Student: What surface does this minibinder cover? The target is a Roadblock/LAMTOR2 domain-containing protein from Myxococcota.

Target sequence: MEGSLDRQLSAERPTERRAGRRDDTLGALGELLDSVRNDGEFQALAVADPTGVLVAGAGAYADCEELAALAPLVARRAANDTIPTRLDVVTRKMEVRRLIIDGIEVLLCGQGGETDALRRAAAGCARILGARRR

Starting binder: DAVEEITEFKDEFLERAEEFEDPEELREFSEKMREELDRLAEEFPGNPEAQRMLRSFSIIIRAIDQ

Structure prediction before any mutation:
């Protein structure tokens, strides 16, 4: 059962004031990624920082961690850098979009899904990450 | 700076991994790099960001090594 966002946030936030704002953002990212994963038929979908650390994901956790770790390498492929040959098989169905929102760089990555759905996820990430500064 | 040192190790590993044609030589190199990750983890104890980066790096090594 899905409770109202206001009630859930109020009930949990007083105990972790600074972490509470970050948890709202991470929770919103998780909900977005879950929705887009289903709509776009991704095996897994993840947001990573530029060092390859998982920020948020949808799908099996191990799959999300792997996507996040590989995302910086796949992003280099779009910039004409080569990916080590041994990683070609693992990365061939990965698609990565680099996003910079208010000076924050993240990598949105998906495995096996539709490109249009990844574009929608990118727009959603931009809204969520941009809103956290208000 | 832990972020810079771990990033330099990752870049060096990826560059060198392409040079191996023999799978056994790559496996030995990968094992050496995992040992270096353990040493780096000891160099930055209590640094959660470093630990998360080292975990991410270990995942890449595993993907290359199968």
């Amino acid at each position: 059962m899905e409770g109202s966002l206001d009630r859930q946030l109020s009930a949990e936030r007083p105990t972790e004031r600074r972490a509470g704002r970050r948890d709202d953002t991470l929770g919103a990212l998780g909900e977005l990624l879950d929705s887009v994963r289903n709509d776009g038929e991704f095996q897994a979908l993840a947001v990573a920082d530029p060092t390859g650390v998982l920020v948020a994901g949808a799908g099996a956790y191990a799959d999300c961690e792997e996507l996040a770790a590989l995302a910086p390498l796949v992003a280099r492929r779009a910039a004409n850098d080569t990916i080590p040959t041994r990683l070609d098989v693992v990365t061939r169905k990965m698609e990565v979009r680099r996003l910079i929102i208010d000076g924050i760089e993240v990598l949105l990555c998906g495995q096996g899904g539709e490109t249009d759905a990844l574009r929608r996820a990118a727009a959603g990430c931009a809204r969520i990450l941009g809103a956290r500064r208000r | 700076d832990a972020v810079e040192e771990i990033t330099e190790f990752k870049d060096e590993f990826l560059e060198r991994a392409e040079e191996f044609e023999d799978p056994e030589e790559l496996r030995e190199f990968s094992e050496k790099m995992r040992e270096e990750l353990d040493r780096l983890a000891e160099e930055f104890p209590g640094n959660p960001e470093a630990q998360r980066m080292l975990r991410s790096f270990s995942i890449i090594i595993r993907a290359i090594d199968q």

Tutor: It covers a target loop around Thr51, a helix bearing Glu65, Ala69 and Leu73, and the stretch from Pro84 to Leu87, mainly using its own first and third helices. Structures and binding effects alike are computed, with a model scoring each interface. Every substitution is in the binder, and each round is compared with the reference, the best design so far.

Student: What happens with arginine 52 to lysine?

Tutor: It is superior by the score and becomes the reference. Both side chains lie against the target's Val53 from the third helix, so the contacts don't explain the gain.

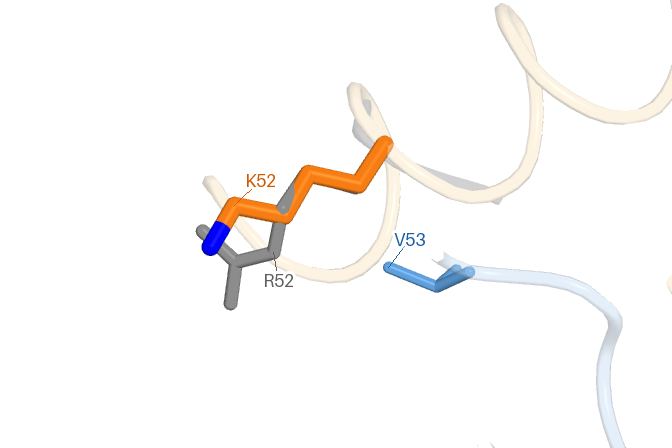
Arginine 52 to lysine beside target Val53, with old side chains gray, new ones orange and target residues blue. Each close-up shows one of several predicted models, with close polar atoms joined by dashes; only those that persist from model to model count as bonds in the text.

Student: And glutamate 49 to glutamine with isoleucine 64 to methionine?

Tutor: The calculation favors the pair, and both are kept. Glu49 has no steady partner, whereas Gln49 hydrogen-bonds to the target's Asp49 and Thr51, plausibly because a neutral amide suits an acidic neighbor. Met64 retains isoleucine's contact with target Leu87 and also reaches Pro84. Binder Lys10 loses its bond to the Thr51 backbone. Either substitution could account for the gain.

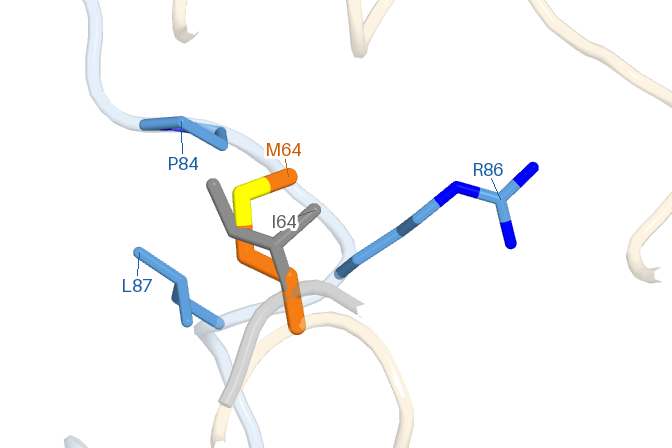
Isoleucine 64 to methionine, with target Pro84, Arg86 and Leu87.

Student: What about aspartate 11 to lysine, glutamate 21 to glutamine and arginine 55 to methionine?

Tutor: That set is inferior by the score. Methionine cannot preserve Arg55's salt bridge to target Glu65, a likely cost. Position 11 also loses its faint contact with target Arg76, while position 21 still grazes Arg86.

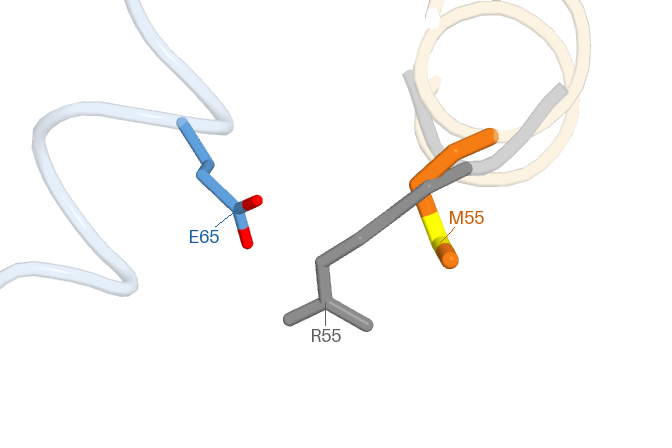
Arginine 55 to methionine, with target Glu65.

Student: Suppose we take lysine 10 to leucine, leucine 14 to isoleucine and arginine 55 to leucine?

Tutor: These are disfavored. Ile14 preserves the packing on target Leu73 and Pro84, and binder Ser56 gains contact with Ala69. But Leu10 leaves target Thr51 and the bridge to Glu65 disappears again, which may be the main loss.

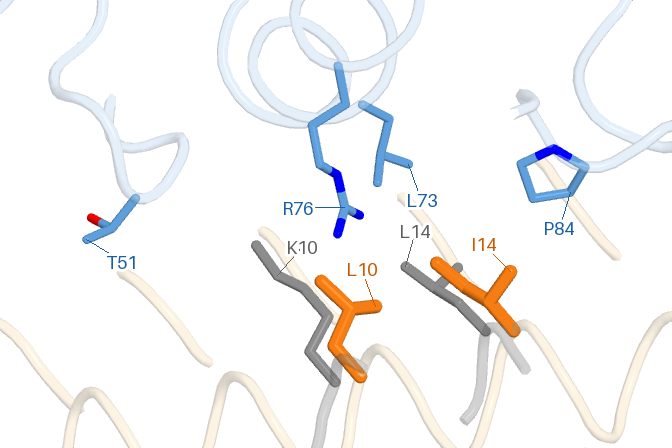
Leucine 14 to isoleucine and lysine 10 to leucine, with target Thr51, Leu73, Arg76 and Pro84.

Student: How about lysine 10 to leucine, leucine 14 to valine and isoleucine 59 to proline?

Tutor: The result is far inferior by the score. No reliable placement of the binder emerges, so new contacts can't be read. Ile59 normally rests on target Glu65, Glu66 and Ala69, and proline could disrupt the third helix there, though the other substitutions may contribute.

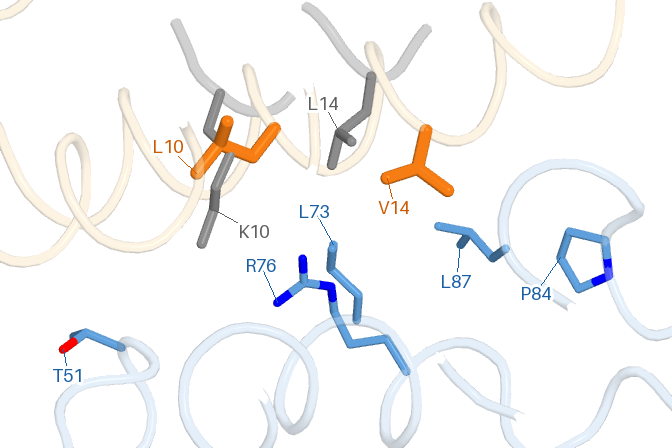
Leucine 14 to valine and lysine 10 to leucine, with target Thr51, Leu73, Arg76, Pro84 and Leu87.

Student: Next, valine 3 to isoleucine, alanine 17 to glutamate and arginine 55 to lysine?

Tutor: The calculation disfavors them. Lys55 still bridges to target Glu65, so having that bridge isn't enough. Position 3 stays off the interface. Glu17 newly touches target Pro84, while binder Glu18 loses both Pro84 and its bond to the Thr85 backbone. The cause remains unresolved.

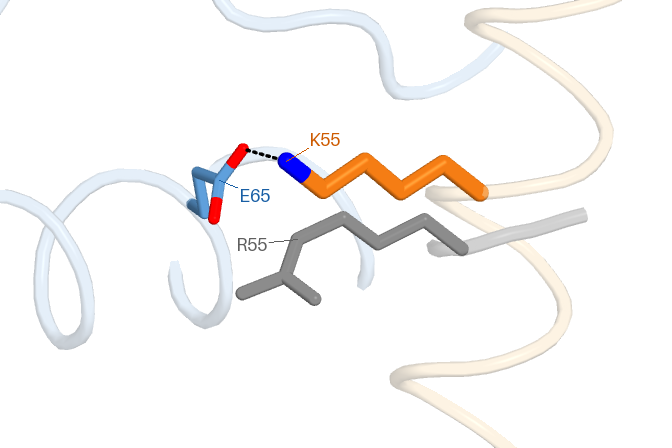
Arginine 55 to lysine, with target Glu65.

Student: What do glutamate 18 to leucine and isoleucine 60 to tyrosine do?

Tutor: They are strongly disfavored. Leu18 gives up target Pro84 and Thr85 and only brushes Thr82. Position 60 shifts from target Ala69 and Leu73 to Leu70, Leu73 and Leu87, while binder Leu14 and Met64 both lose Pro84. Despite new contacts with the target loop, the bulky ring may be upsetting the fit.

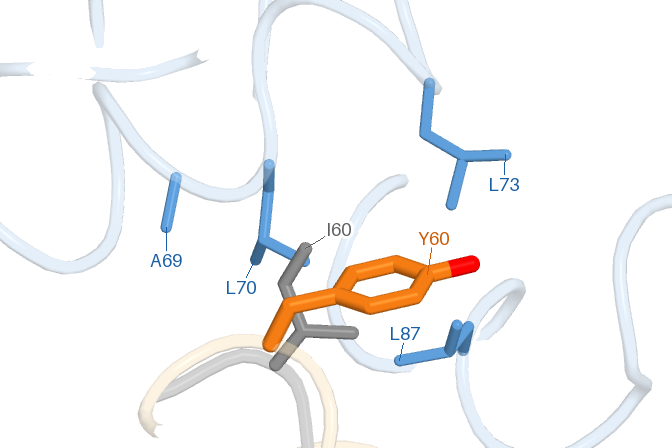
Isoleucine 60 to tyrosine, with target Ala69, Leu70, Leu73 and Leu87.

Student: And methionine 64 to tyrosine alone?

Tutor: It is about level by the score, so Met64 stays. Tyrosine adds target Arg86 to the Pro84 and Leu87 contacts, but binder Leu14 loses Pro84 and Ile60 loses Leu73. The gains and losses seem to cancel.

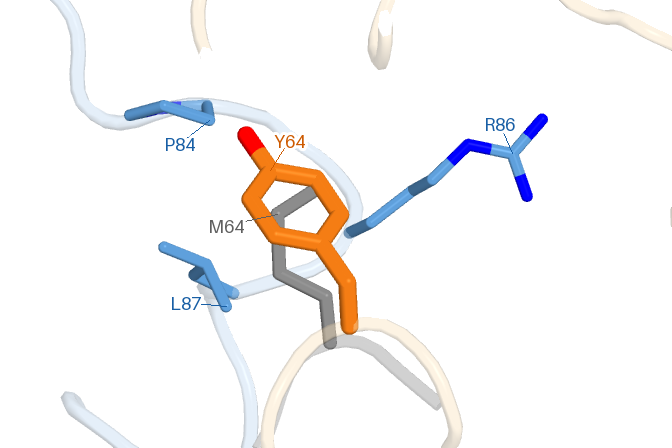
Methionine 64 to tyrosine, with target Pro84, Arg86 and Leu87.

Student: What of proline 23 to aspartate with alanine 63 to leucine?

Tutor: This design is superior by the score and takes over as the reference. Unlike proline, Asp23 in the second helix forms a salt bridge with target Arg86. Leu63 packs against target Glu66 and Leu70, where alanine hardly reaches the surface. Binder Arg62 gains a bridge to Glu66, although Ile60 loses Leu73. Charge pairing and fuller packing could both help.

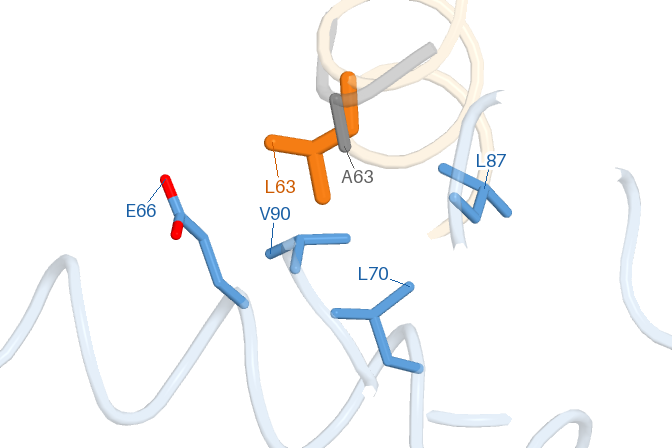
Alanine 63 to leucine, with target Glu66, Leu70, Leu87 and Val90.

Student: How does isoleucine 59 to lysine fare?

Tutor: It is disfavored, even with acidic neighbors. Lysine keeps contact with target Glu65 but loses Glu66 and Ala69, and the binder's Arg62 bridge breaks. This single substitution suggests that the site needs nonpolar packing more than positive charge.

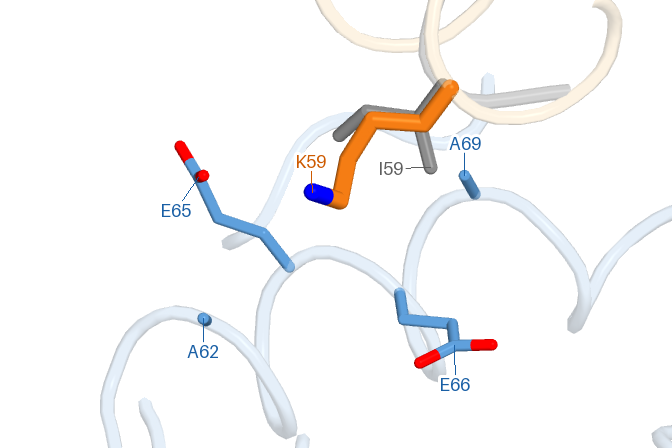
Isoleucine 59 to lysine, with target Ala62, Glu65, Glu66 and Ala69.

Student: And glutamate 18 to glycine with glutamate 43 to lysine?

Tutor: The calculation shows little preference, and the reference stands. Glycine abandons target Pro84 and the hydrogen bonds to Thr85, and binder Phe20 loses its backbone bond to Arg86. Position 43 has no steady partner either way. Glu18's contacts may be worth little, unless Lys43 compensates.

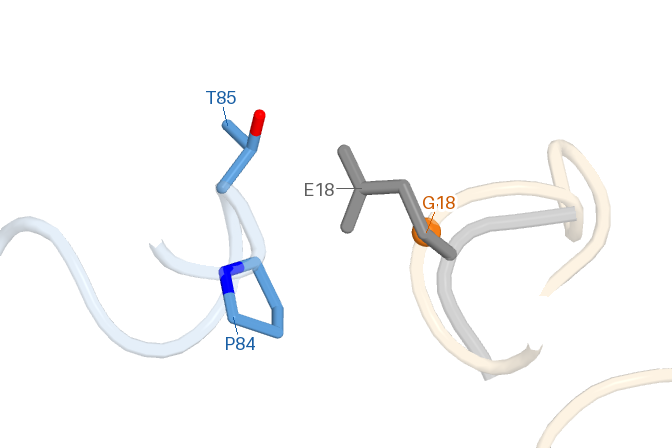
Glutamate 18 to glycine, with target Pro84 and Thr85.

Student: What about leucine 26 to valine, arginine 34 to leucine and arginine 55 to histidine?

Tutor: They roughly tie by the score and aren't kept. Val26 still meets target Arg86, position 34 remains off the interface, and His55 replaces the Glu65 bridge with a hydrogen bond. The binder's Phe20 bond and Arg62 bridge drop out. A polar link may suffice at 55 in this setting.

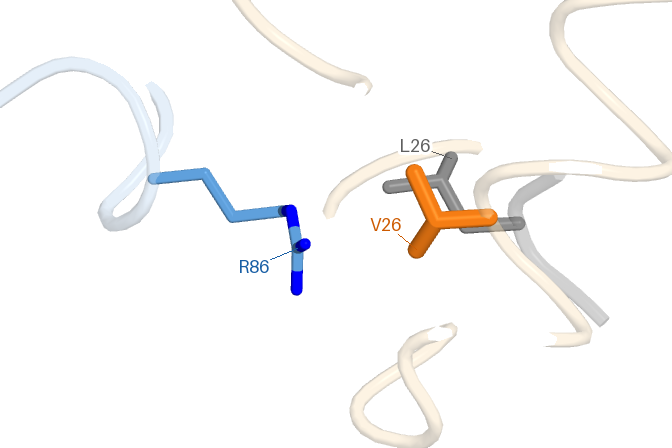
Leucine 26 to valine, with target Arg86.

Student: Then leucine 26 to tryptophan and serine 56 to leucine?

Tutor: These are far inferior by the score. Trp26 stays against target Arg86. Leu56 presses on target Gly52 and Ala69 but cannot make serine's hydrogen bond to the Gly52 backbone. Binder Gln49 loses both its bonds and Leu14 loses Leu73, suggesting that added bulk displaces the binder.

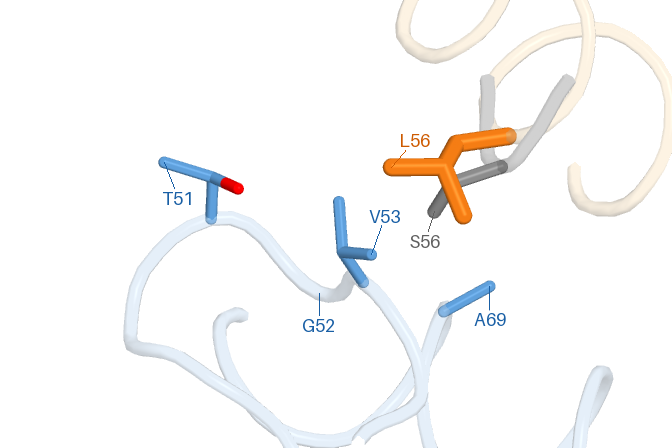
Serine 56 to leucine, with target Thr51, Gly52, Val53 and Ala69.

Student: What follows from leucine 14 to methionine and leucine 63 to lysine?

Tutor: The calculation disfavors this pair. Met14 preserves contact with target Leu73 and Pro84. Lys63 gains a bridge to target Glu66 but leaves Leu70, and the binder's Arg62 bridge and Phe20 bond vanish. Lysine may simply take over Arg62's partner while sacrificing packing.

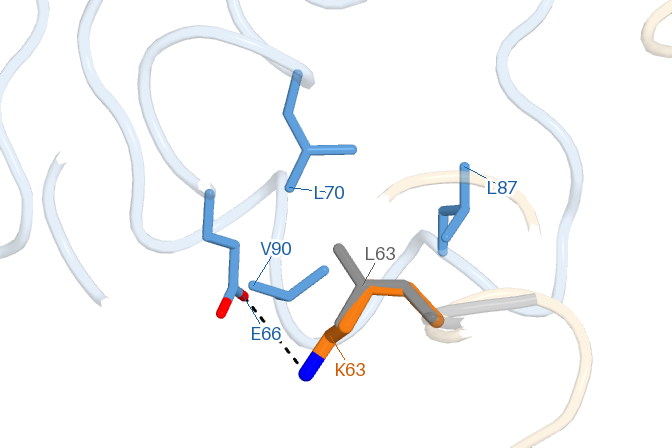
Leucine 63 to lysine, with target Glu66, Leu70, Leu87 and Val90.

Student: And glutamate 21 to tyrosine with methionine 53 to histidine?

Tutor: They are heavily disfavored. Tyr21 loses a marginal contact with target Arg86, and binder Phe20's bond there goes too. His53 still touches target Thr51, but binder Gln49 loses its bonds to Asp49 and Thr51. A rigid, polar ring may fit this loop less well than flexible methionine.

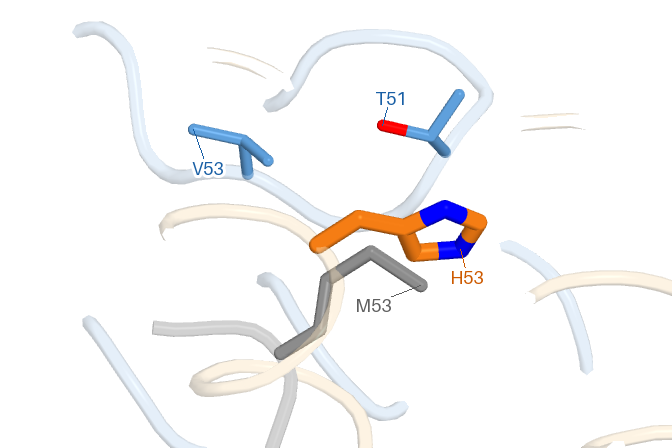
Methionine 53 to histidine, with target Thr51 and Val53.

Student: What if glutamate 18 to glycine accompanies leucine 26 to valine?

Tutor: The score is essentially unchanged, as is the reference. Gly18 only skims target Pro84, with no bonds to Thr85, and Val26 still rests on Arg86. A backbone bond to Arg86 now comes from binder Met64 instead of Phe20. Both positions appear to tolerate shrinking.

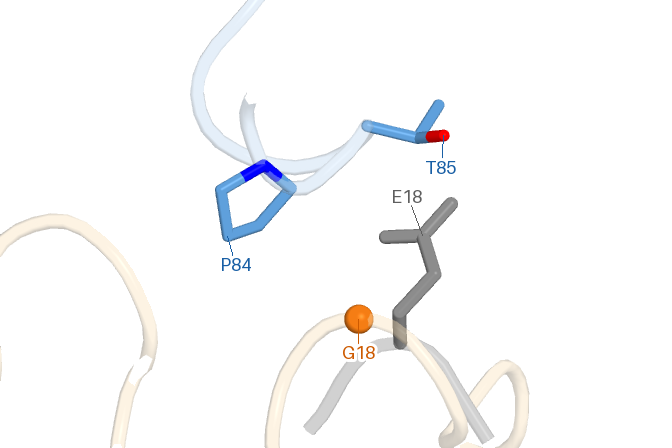
Glutamate 18 to glycine, with target Pro84 and Thr85.

Student: How about aspartate 22 to glutamate and serine 56 to aspartate?

Tutor: By the score, that is far inferior. Position 22 remains barely in reach of target Arg86. Asp56 touches target Ala69 but loses the Gly52 bond, and probably puts a charge in a cramped spot near Glu65. Both replacements of Ser56 lose that bond, though neither comes alone.

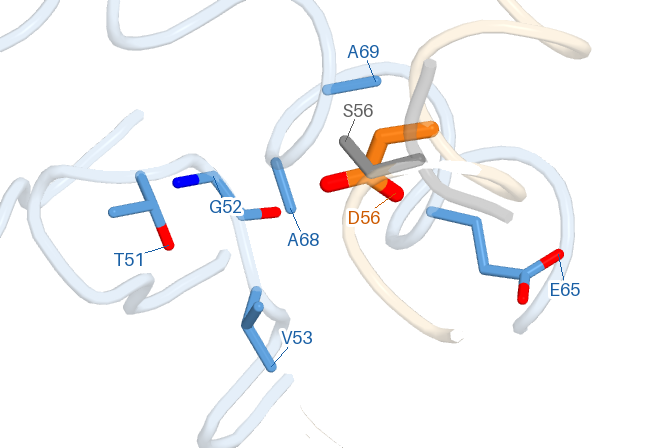
Serine 56 to aspartate, with target Thr51, Gly52, Val53, Glu65, Ala68 and Ala69.

Student: What about glutamate 5 to phenylalanine, phenylalanine 20 to isoleucine and proline 48 to aspartate?

Tutor: The calculation favors them, and all three enter the reference. Positions 5 and 48 have no steady target contact before or after. Ile20 keeps the backbone bond to target Arg86, and binder Glu21 adds another. The binder's loop may sit better, but no one substitution can take the credit.

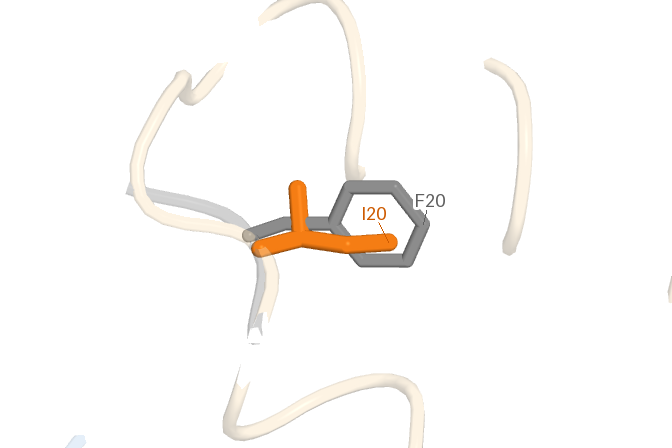
Phenylalanine 20 to isoleucine, with the old binder laid onto the new pose and no target residue near enough to draw.

Student: And glutamate 18 to glycine by itself?

Tutor: It is neither favored nor disfavored, so Glu18 stays. The packing and hydrogen bonds at target Thr85 disappear and Pro84 is scarcely touched, while binder Lys10 regains its bond to the Thr51 backbone. Glu18 looks well connected, yet contributes little net predicted binding.

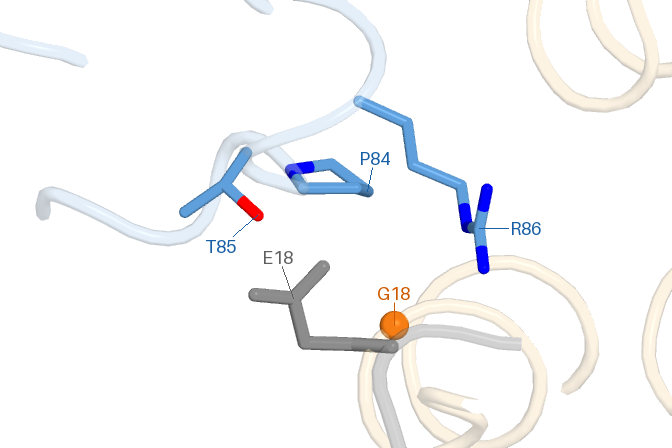
Glutamate 18 to glycine, with target Pro84, Thr85 and Arg86.

Student: Which design comes out best overall?

Tutor: The one carrying Phe5, Ile20, Asp23, Asp48, Gln49, Lys52, Leu63 and Met64. It is far superior to the start by the score, and its predicted interface is confident.

Final binder: DAVEFITEFKDEFLERAEEIEDDEELREFSEKMREELDRLAEEFPGNDQAQKMLRSFSIIIRLMDQ

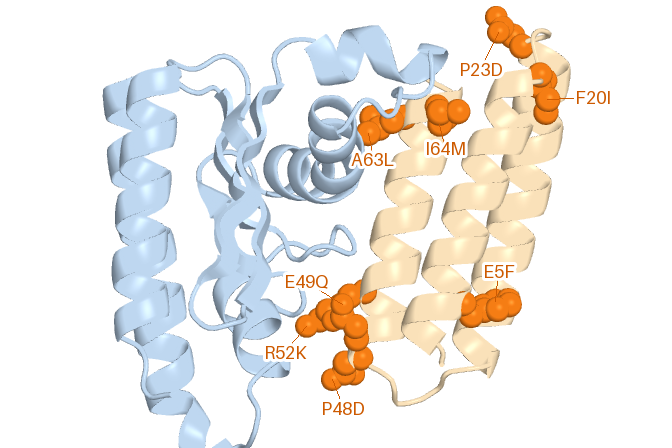
The final complex, with the target pale blue, the binder pale orange and side chains that differ from the start as orange spheres.

Student: So what does this target want from a binder?

Tutor: The predictions favor a third helix with nonpolar side chains at 59, 60, 63 and 64, covering the target from Glu65 to Leu70 and reaching Pro84 and Leu87. Binder Leu14 adds packing on Leu73 and Pro84. Against the target's loop, they favor small, hydrogen-bonding Ser56 at Gly52, neutral Gln49 at Asp49 and Thr51, and flexible Met53 and Lys52 at Thr51 and Val53.

Around that core, the favored design pairs binder Arg55 and Arg62 with target Glu65 and Glu66, and binder Asp11 and Asp23 with target Arg76 and Arg86. The backbone of binder residues 20 and 21 also holds Arg86. Glycine at 18, valine at 26 and tyrosine at 64 are tolerated.

The predictions argue against lysine or proline at 59, lysine at 63, bulk or charge at 56, rings at 53 and 60, and nonpolar side chains at 55. Only the warning about Lys59 rests on an isolated substitution, so the others are less certain.